# Tuning a minibinder against a Streptomyces MmcQ/YjbR protein

The target is an MmcQ/YjbR family DNA-binding protein from an unclassified Streptomyces, possibly a single domain of it: MPTCAHDVSCPAPQAALSFPETVEQATRTATAAFMVGDKPFASLGKDKYVRLHLPAKDADEMLAAHPATKPYTRGAVRIGVRVPLGEIDGQHLNHWVRRAWLARAPKRLAAQVRQPAPRLPAR

The starting design is a 65-residue minibinder: QLDEEEARLIAKVLIAMINSVREYAPPDSPVARRARRQLRRYIRQFKRRSGNPALVAELEALLDQ

In silico complex, binder last:
Amino acid sequence: MPTCAHDVSCPAPQAALSFPETVEQATRTATAAFMVGDKPFASLGKDKYVRLHLPAKDADEMLAAHPATKPYTRGAVRIGVRVPLGEIDGQHLNHWVRRAWLARAPKRLAAQVRQPAPRLPAR
Amino acid sequence: QLDEEEARLIAKVLIAMINSVREYAPPDSPVARRARRQLRRYIRQFKRRSGNPALVAELEALLDQ
């Protein structure tokens, strides 16, 4: 049986580029959500913030590296970070979107991504 | 239907995703092919909502590089 539900290449239409309105505490609306498997890893809200689903350690790194970055929480639960898209350049966004994807991807899929030699993270 | 500012912000995220795949996925690998297919799906959905064919063409050209 194909693994379309587990593979980002074959998601259900509503899950592929879902525009969820369900984030109750961060924002009431989202313009776009980006999925790996059945999990969001990034979204753009109506407030023009990109929200990234990052583990606490990665979130702390981004908060330290990019002053415009703010926590993304649901109540007391840390989900990741949010940042206005006007306050982060494309190279830095590329870096953190990748880290969000790697954190949310199934391990089999994440293991197929080349791990670069240690380099300074994008600022 | 996306307004112009929303379309440009979504495109910025899509560009970041395309560049991330190109930089970190081995070329001609199965993971790169799957990621490219998923990105093409995102661009198609974006095309239906954006009303900005020039921006769609830029995304498609970048993906096909």
């Amino acid at each position: 049986m194909p693994t379309c539900a587990h593979d980002v290449s074959c998601p259900a239409p509503q899950a592929a580029l879902s525009f969820p309105e369900t984030v109750e505490q961060a924002t009431r609306t989202a313009t776009a959500a980006f999925m790996v498997g059945d999990k969001p890893f990034a979204s753009l809200g109506k407030d023009k913030y990109v929200r990234l689903h990052l583990p606490a350690k990665d979130a702390d790194e981004m908060l330290a590296a990019h002053p415009a970055t703010k926590p993304y929480t649901r109540g007391a639960v840390r989900i990741g970070v949010r940042v206005p898209l006007g306050e982060i350049d494309g190279q830095h966004l590329n870096h953190w979107v990748r880290r969000a994807w790697l954190a949310r991807a199934p391990k089999r899929l994440a293991a197929q991504v080349r791990q670069p030699a240690p380099r300074l993270p994008a600022r | 239907q996306l307004d112009e500012e929303e379309a440009r912000l979504i495109a910025k995220v899509l560009i970041a995703m395309i560049n991330s795949v190109r930089e970190y996925a081995p070329p001609d690998s199965p993971v790169a092919r799957r990621a490219r297919r998923q990105l093409r799906r995102y661009i198609r959905q974006f095309k239906r909502r954006s009303g900005n064919p020039a921006l769609v063409a830029e995304l498609e050209a970048l993906l096909d590089q």

The site combines a strand surface, which includes target T31, A32, F34 and F41, with helices bearing target L85, L93, N94, R98 and L109. Binder helix 1 spans both, with hydrophobic side chains in the middle and hydrogen bonds from K12, S20 and E23. Binder helix 2 adds contacts through V31, Y42 and R49.

Nothing here is measured in an experiment: all structures and binding effects are computational predictions. Each round modifies the best design so far and is compared with it.

## The central patch and its borders

Round 1 makes the binder replacement V13→L, and predicted binding is stronger. Valine, in the middle of helix 1, rests against target F34. Leucine keeps that contact and also reaches target V50 and L93, while binder I10 picks up target L44. The longer side chain probably fills hydrophobic space between the target's strands and helix that valine leaves open. L13 is carried forward.

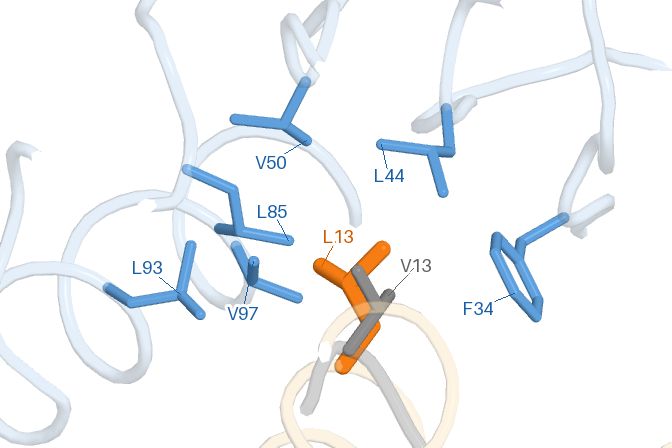
V13→L near target F34, V50 and L93, with the old side chain gray, the new one orange and target residues blue. Throughout, dashed lines are the polar contacts of just the one model drawn; some don't hold up in repeat predictions, and the text doesn't count them.

For round 2, consider Q38→R on binder helix 2. Predicted affinity is lowered. Both glutamine and arginine make a hydrogen bond to the backbone of target M35, but the binder shifts with arginine in place. The preserved bond does not explain the loss, though the longer, charged side chain may be harder to accommodate. Q38 stays.

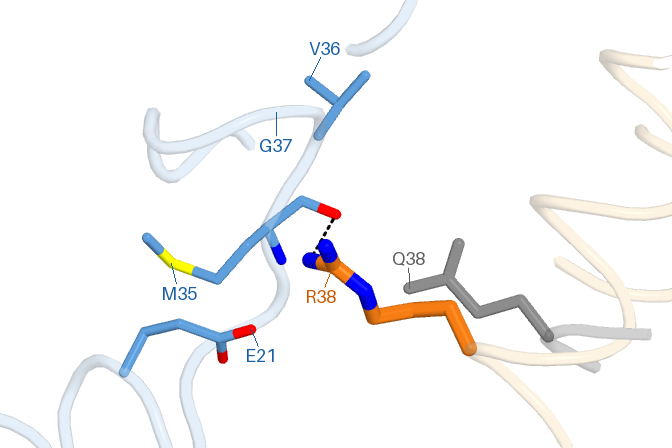
Q38→R beside target E21, M35, V36 and G37.

Round 3 combines E5→K, P27→A and F46→P, and with these the binder may well bind far less avidly. No reliable bound arrangement is predicted. Beforehand, binder E5 lies against target K48, while P27 in the binder's loop and F46 in helix 2 only graze target R114 and L17, respectively.

Lysine could repel target K48, alanine could loosen the loop, and proline, which lacks a backbone amide hydrogen, could disrupt helix 2. Because the replacements arrive together, none can be singled out. All three are discarded.

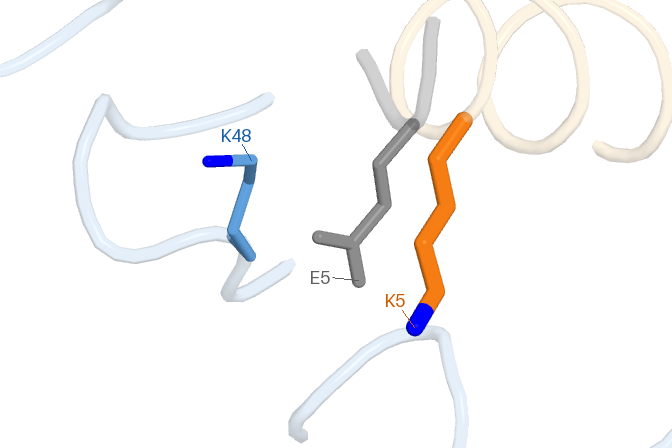
E5→K near target K48, with the variant laid onto the earlier design's pose.

## The target's C-terminal helices and the nearby core

Round 4 tries V31→A, which may render the binder less potent at binding, according to the prediction. Valine, early in binder helix 2, sits against target L109 and Q112. Alanine retains the contact and backbone hydrogen bond with Q112 but no longer reaches L109. A lone methyl group seems too small to cover this patch, and V31 remains.

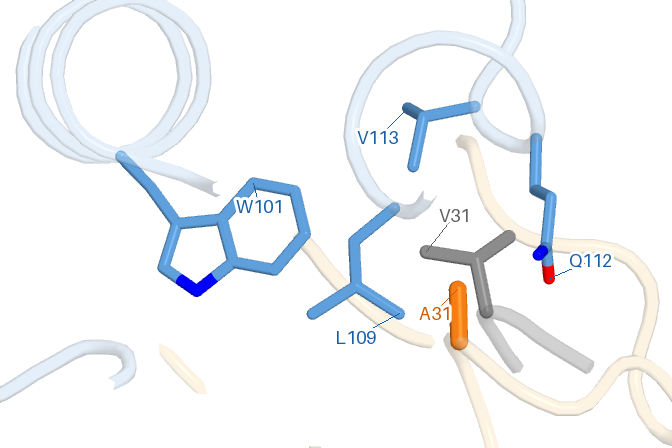
V31→A among target W101, L109, Q112 and V113.

Round 5 brings V21→L, E23→D and Y24→M, at the end of binder helix 1. Together they are predicted to help binding. Position 21 has no consistent target contact with either side chain. Binder E23 only brushes target R114 in the preceding model, whereas D23 forms a salt bridge with target R98. Binder Y24 lies against target R98 and P116, and M24 instead settles among R98, W101 and V113, keeping the backbone hydrogen bond to target R114.

Both the charge pairing and the fit of a flexible, nonpolar methionine are plausible contributors, but this round cannot divide the credit. All three replacements join the best design so far.

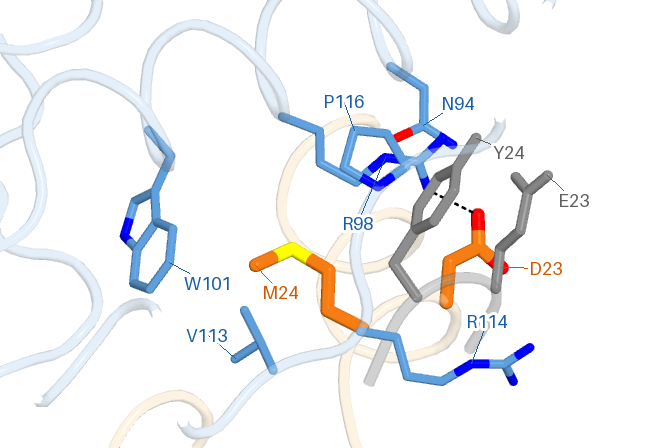
Y24→M and E23→D near target N94, R98, W101, V113, R114 and P116.

In round 6, the likely effect of L14→W is that binding gets much weaker. On binder helix 1, tryptophan touches target F34 just as leucine does, but the whole binder moves. Binder L13 loses target L93, M24 loses target W101, and Y42 loses target F34. New contacts from binder S20 to target R98 and from binder V31 to target W101 apparently fail to compensate. The bulky indole probably does not fit without displacing the rest of the interface, so L14 is retained.

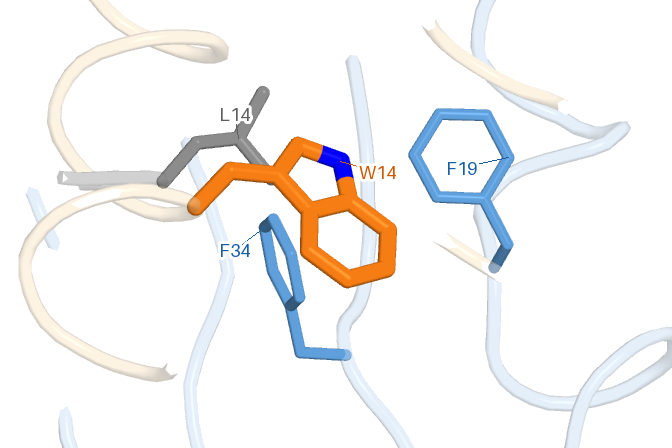
L14→W next to target F19 and F34.

Predicted binding after M24→D, in round 7, is much weaker. Methionine's packing with target R98, W101 and V113 shrinks to a faint touch on V113, and the backbone hydrogen bond to target R114 disappears. The binder shifts, and its L13, L14 and V31 also lose contacts.

Aspartate might look attractive near target arginines, yet it forms no salt bridge. This spot accepts tyrosine and methionine, which suggests that it needs a sizeable, largely nonpolar side chain. M24 stays.

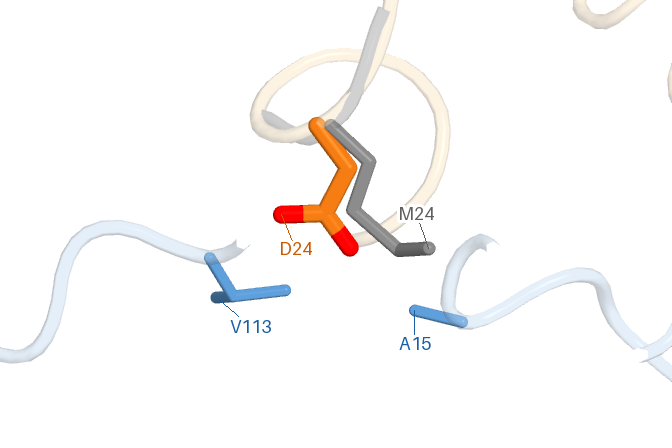
M24→D near target A15 and V113, with the old binder laid onto the new pose.

For round 8, consider V31→T. Predicted affinity is lowered. Binder V31 now touches target L109, Q112 and V113. Threonine has nearly the same shape, keeps V113 and makes a hydrogen bond to Q112, but like alanine it loses L109. The two results suggest that nonpolar coverage matters more here than a hydrogen bond. Valine is kept.

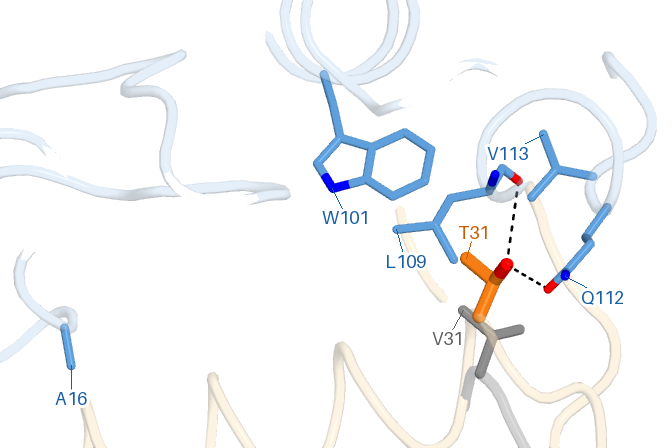
V31→T with target W101, L109, Q112 and V113.

## Helix 2 along the target's N-terminal stretch

With Q38→M in round 9, the binder may well bind less avidly in the model. Glutamine at this stage only skims target L17 and F19, and methionine skims L17. The clearer differences lie elsewhere: binder Y42 loses its hydrogen bond to the backbone of target M35, and binder V31 loses target Q112. Since arginine also fares worse, glutamine may help seat helix 2 despite its light contact. It remains in place.

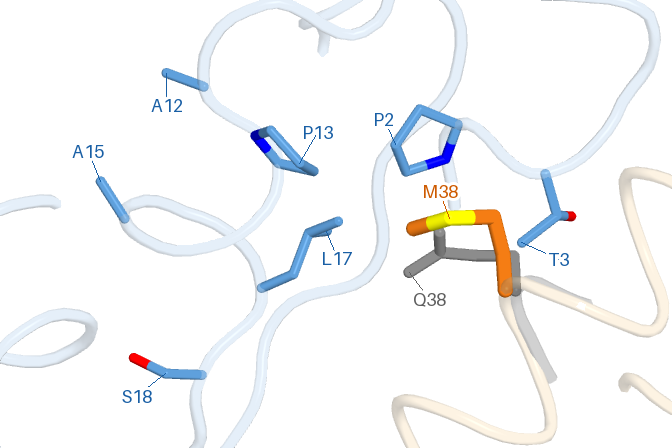
Q38→M near target P13, A15, L17 and S18.

Round 10 tries Q45→M, which is predicted to leave the binder about equally potent at binding. Glutamine, further along binder helix 2, leans on target F19. Methionine finds no lasting partner, while binder S20 gains a contact with target R98. The F19 contact appears dispensable, and extra hydrophobicity offers little if it is not buried. The replacement is not adopted.

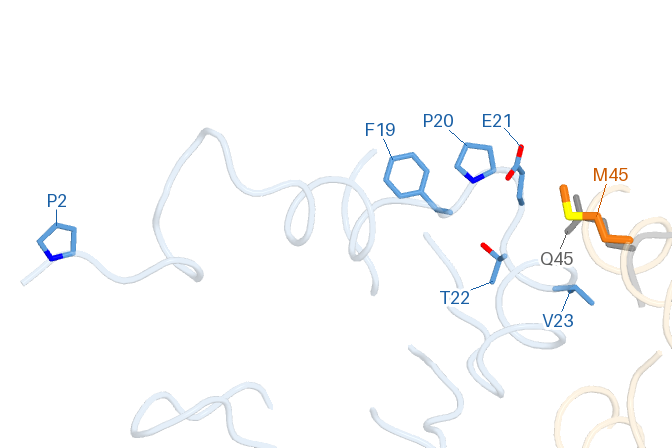
Q45→M near target F19, P20, E21 and T22.

Round 11 turns to Y42→L, which is predicted to hurt binding. The binder's tyrosine lies against target L17, F19 and F34 and makes a hydrogen bond to the backbone of target M35. Leucine keeps L17 and F19 but loses both F34 and that bond, although binder S20 gains a backbone hydrogen bond to target N94. Tyrosine's long ring and terminal hydroxyl probably let it do two jobs that leucine cannot. Y42 is retained.

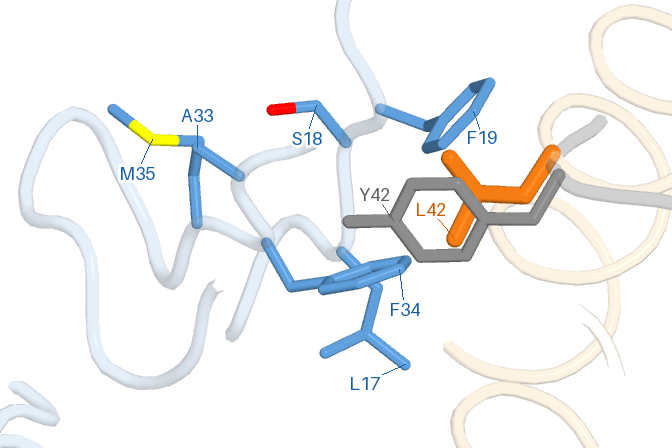
Y42→L among target L17, F19, F34 and M35.

## Across both binder helices

In round 12, the likely effect of S20→Y is that binding gets much weaker. Serine, on binder helix 1, makes a hydrogen bond to the backbone of target N94. Tyrosine gives this up to lie against target R98 and W101. Meanwhile binder M24 loses target R98 and binder L13 loses target L93, though binder I10 and R49 both gain target F19. The ring likely intrudes on space used by M24, where a small polar residue lets the helices sit close. S20 stays.

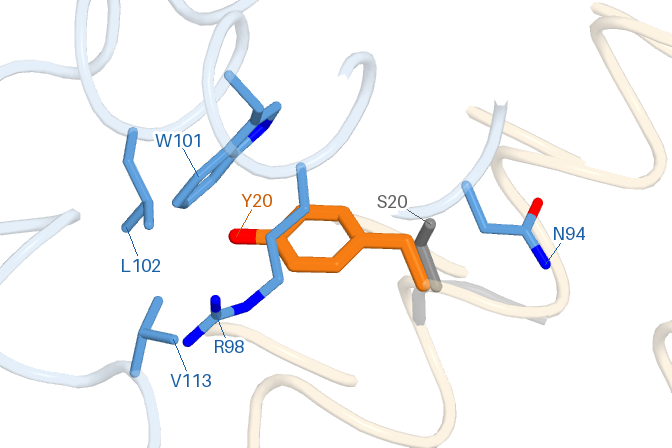
S20→Y near target N94, R98, W101, L102 and V113.

Predicted binding after Q45→R, in round 13, is stronger. Like methionine, arginine gives up the contact with target F19 and gains no stable one, and binder L9 also loses target L44. The contacts therefore do not explain the improvement. Since neutral methionine brings no gain, charge may matter, perhaps through distant attraction to target E21, but no salt bridge is seen. R45 is carried forward.

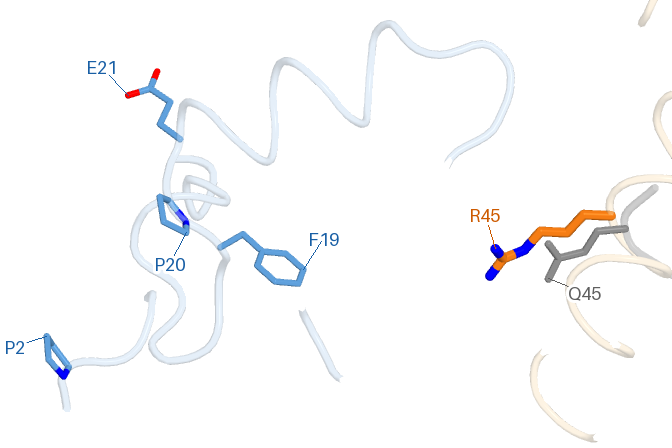
Q45→R near target F19, P20 and E21.

For round 14, consider I10→V on binder helix 1. Predicted affinity is raised. Isoleucine touches target T31 and A32, whereas valine, one carbon smaller, touches only A32. A slimmer side chain may sit more comfortably against this strand, although the contacts alone do not account for the gain. V10 becomes part of the best design so far.

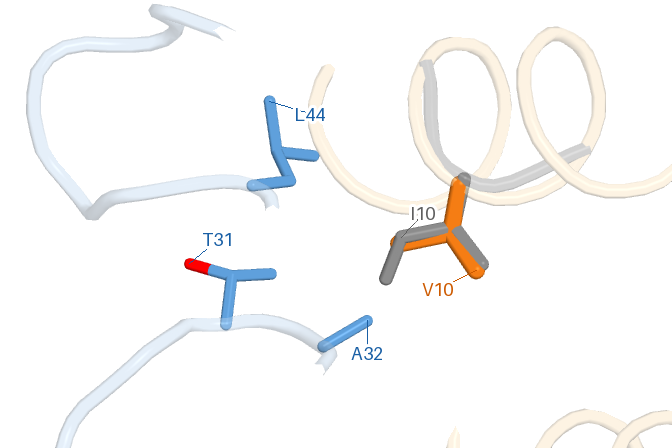
I10→V beside target T31, A32 and L44.

With Y42→A in round 15, the binder may well bind less avidly, by prediction. Alanine has no consistent target contact, so the packing on target F34 and the hydrogen bond to target M35 both go. The binder shifts: its M17 and D23 gain packing on target V97 and R98, but its L13, V31 and R34 lose contacts. Alanine and leucine forfeit the same tyrosine interactions, supporting the inference that these help anchor helix 2. Y42 stays.

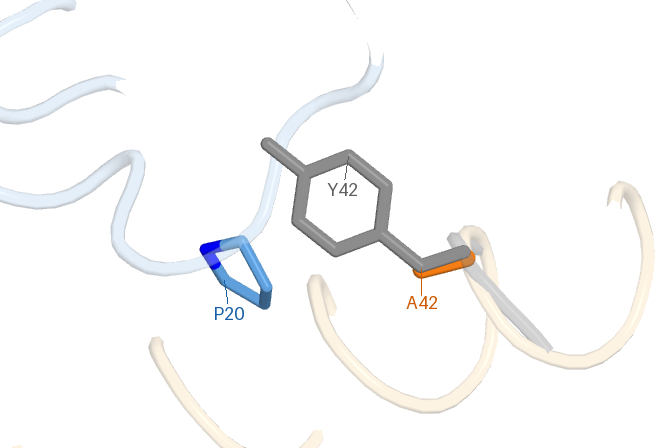
Y42→A near target P20, with the old binder laid onto the new pose.

Round 16 tries M17→V, which leaves predicted binding potency about the same. On binder helix 1, valine preserves methionine's contacts with target F34 and F41. Binder L13 trades target L93 for S43, and binder V31 and R34 lose target Q112 and L109, respectively. Either nonpolar side chain seems adequate for the aromatic pair. The result also cautions against blaming earlier setbacks on those same lost contacts alone. M17 is kept.

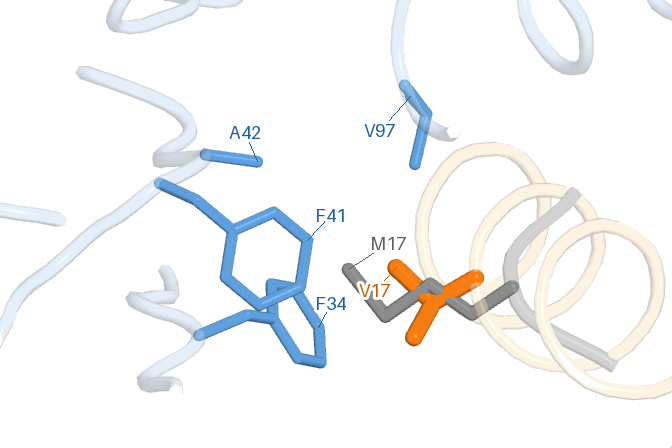
M17→V among target F34, F41, A42 and V97.

## The resulting interface

The best design overall carries I10→V, V13→L, V21→L, E23→D, Y24→M and Q45→R. It is predicted to bind far better than the starting design, with a confidently modelled interface.

Its sequence is: QLDEEEARLVAKLLIAMINSLRDMAPPDSPVARRARRQLRRYIRRFKRRSGNPALVAELEALLDQ

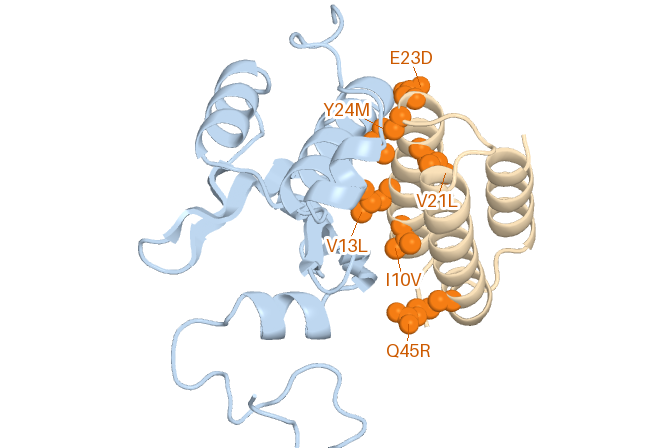
The whole final complex, with the target pale blue, the binder pale orange and side chains that differ from the start as orange spheres.

## What this target wants

The predictions favor a well-fitted hydrophobic center around target F34. On the binder, that means leucine at 13 to reach target V50 and L93, leucine rather than tryptophan at 14, methionine or valine at 17, and a compact valine at 10.

Against the target's C-terminal helices, they favor a small hydrogen-bonding serine at binder position 20, a long nonpolar side chain at 24 and valine at 31. Binder D23 pairs with target R98, though neither its separate contribution nor that of L21 is established. Further along helix 2, the models prefer Q38, R45 and especially Y42, which both packs and bonds to the target backbone. Binder K12 and R49 also bond to the target backbone but remain untested.

The predictions argue against bulky rings at binder positions 14 and 20, aspartate at 24, smaller or more polar residues at 31, loss of the tyrosine at 42, and the combination of K5, A27 and P46. Throughout, a side chain's fit appears to matter more than simply adding contacts.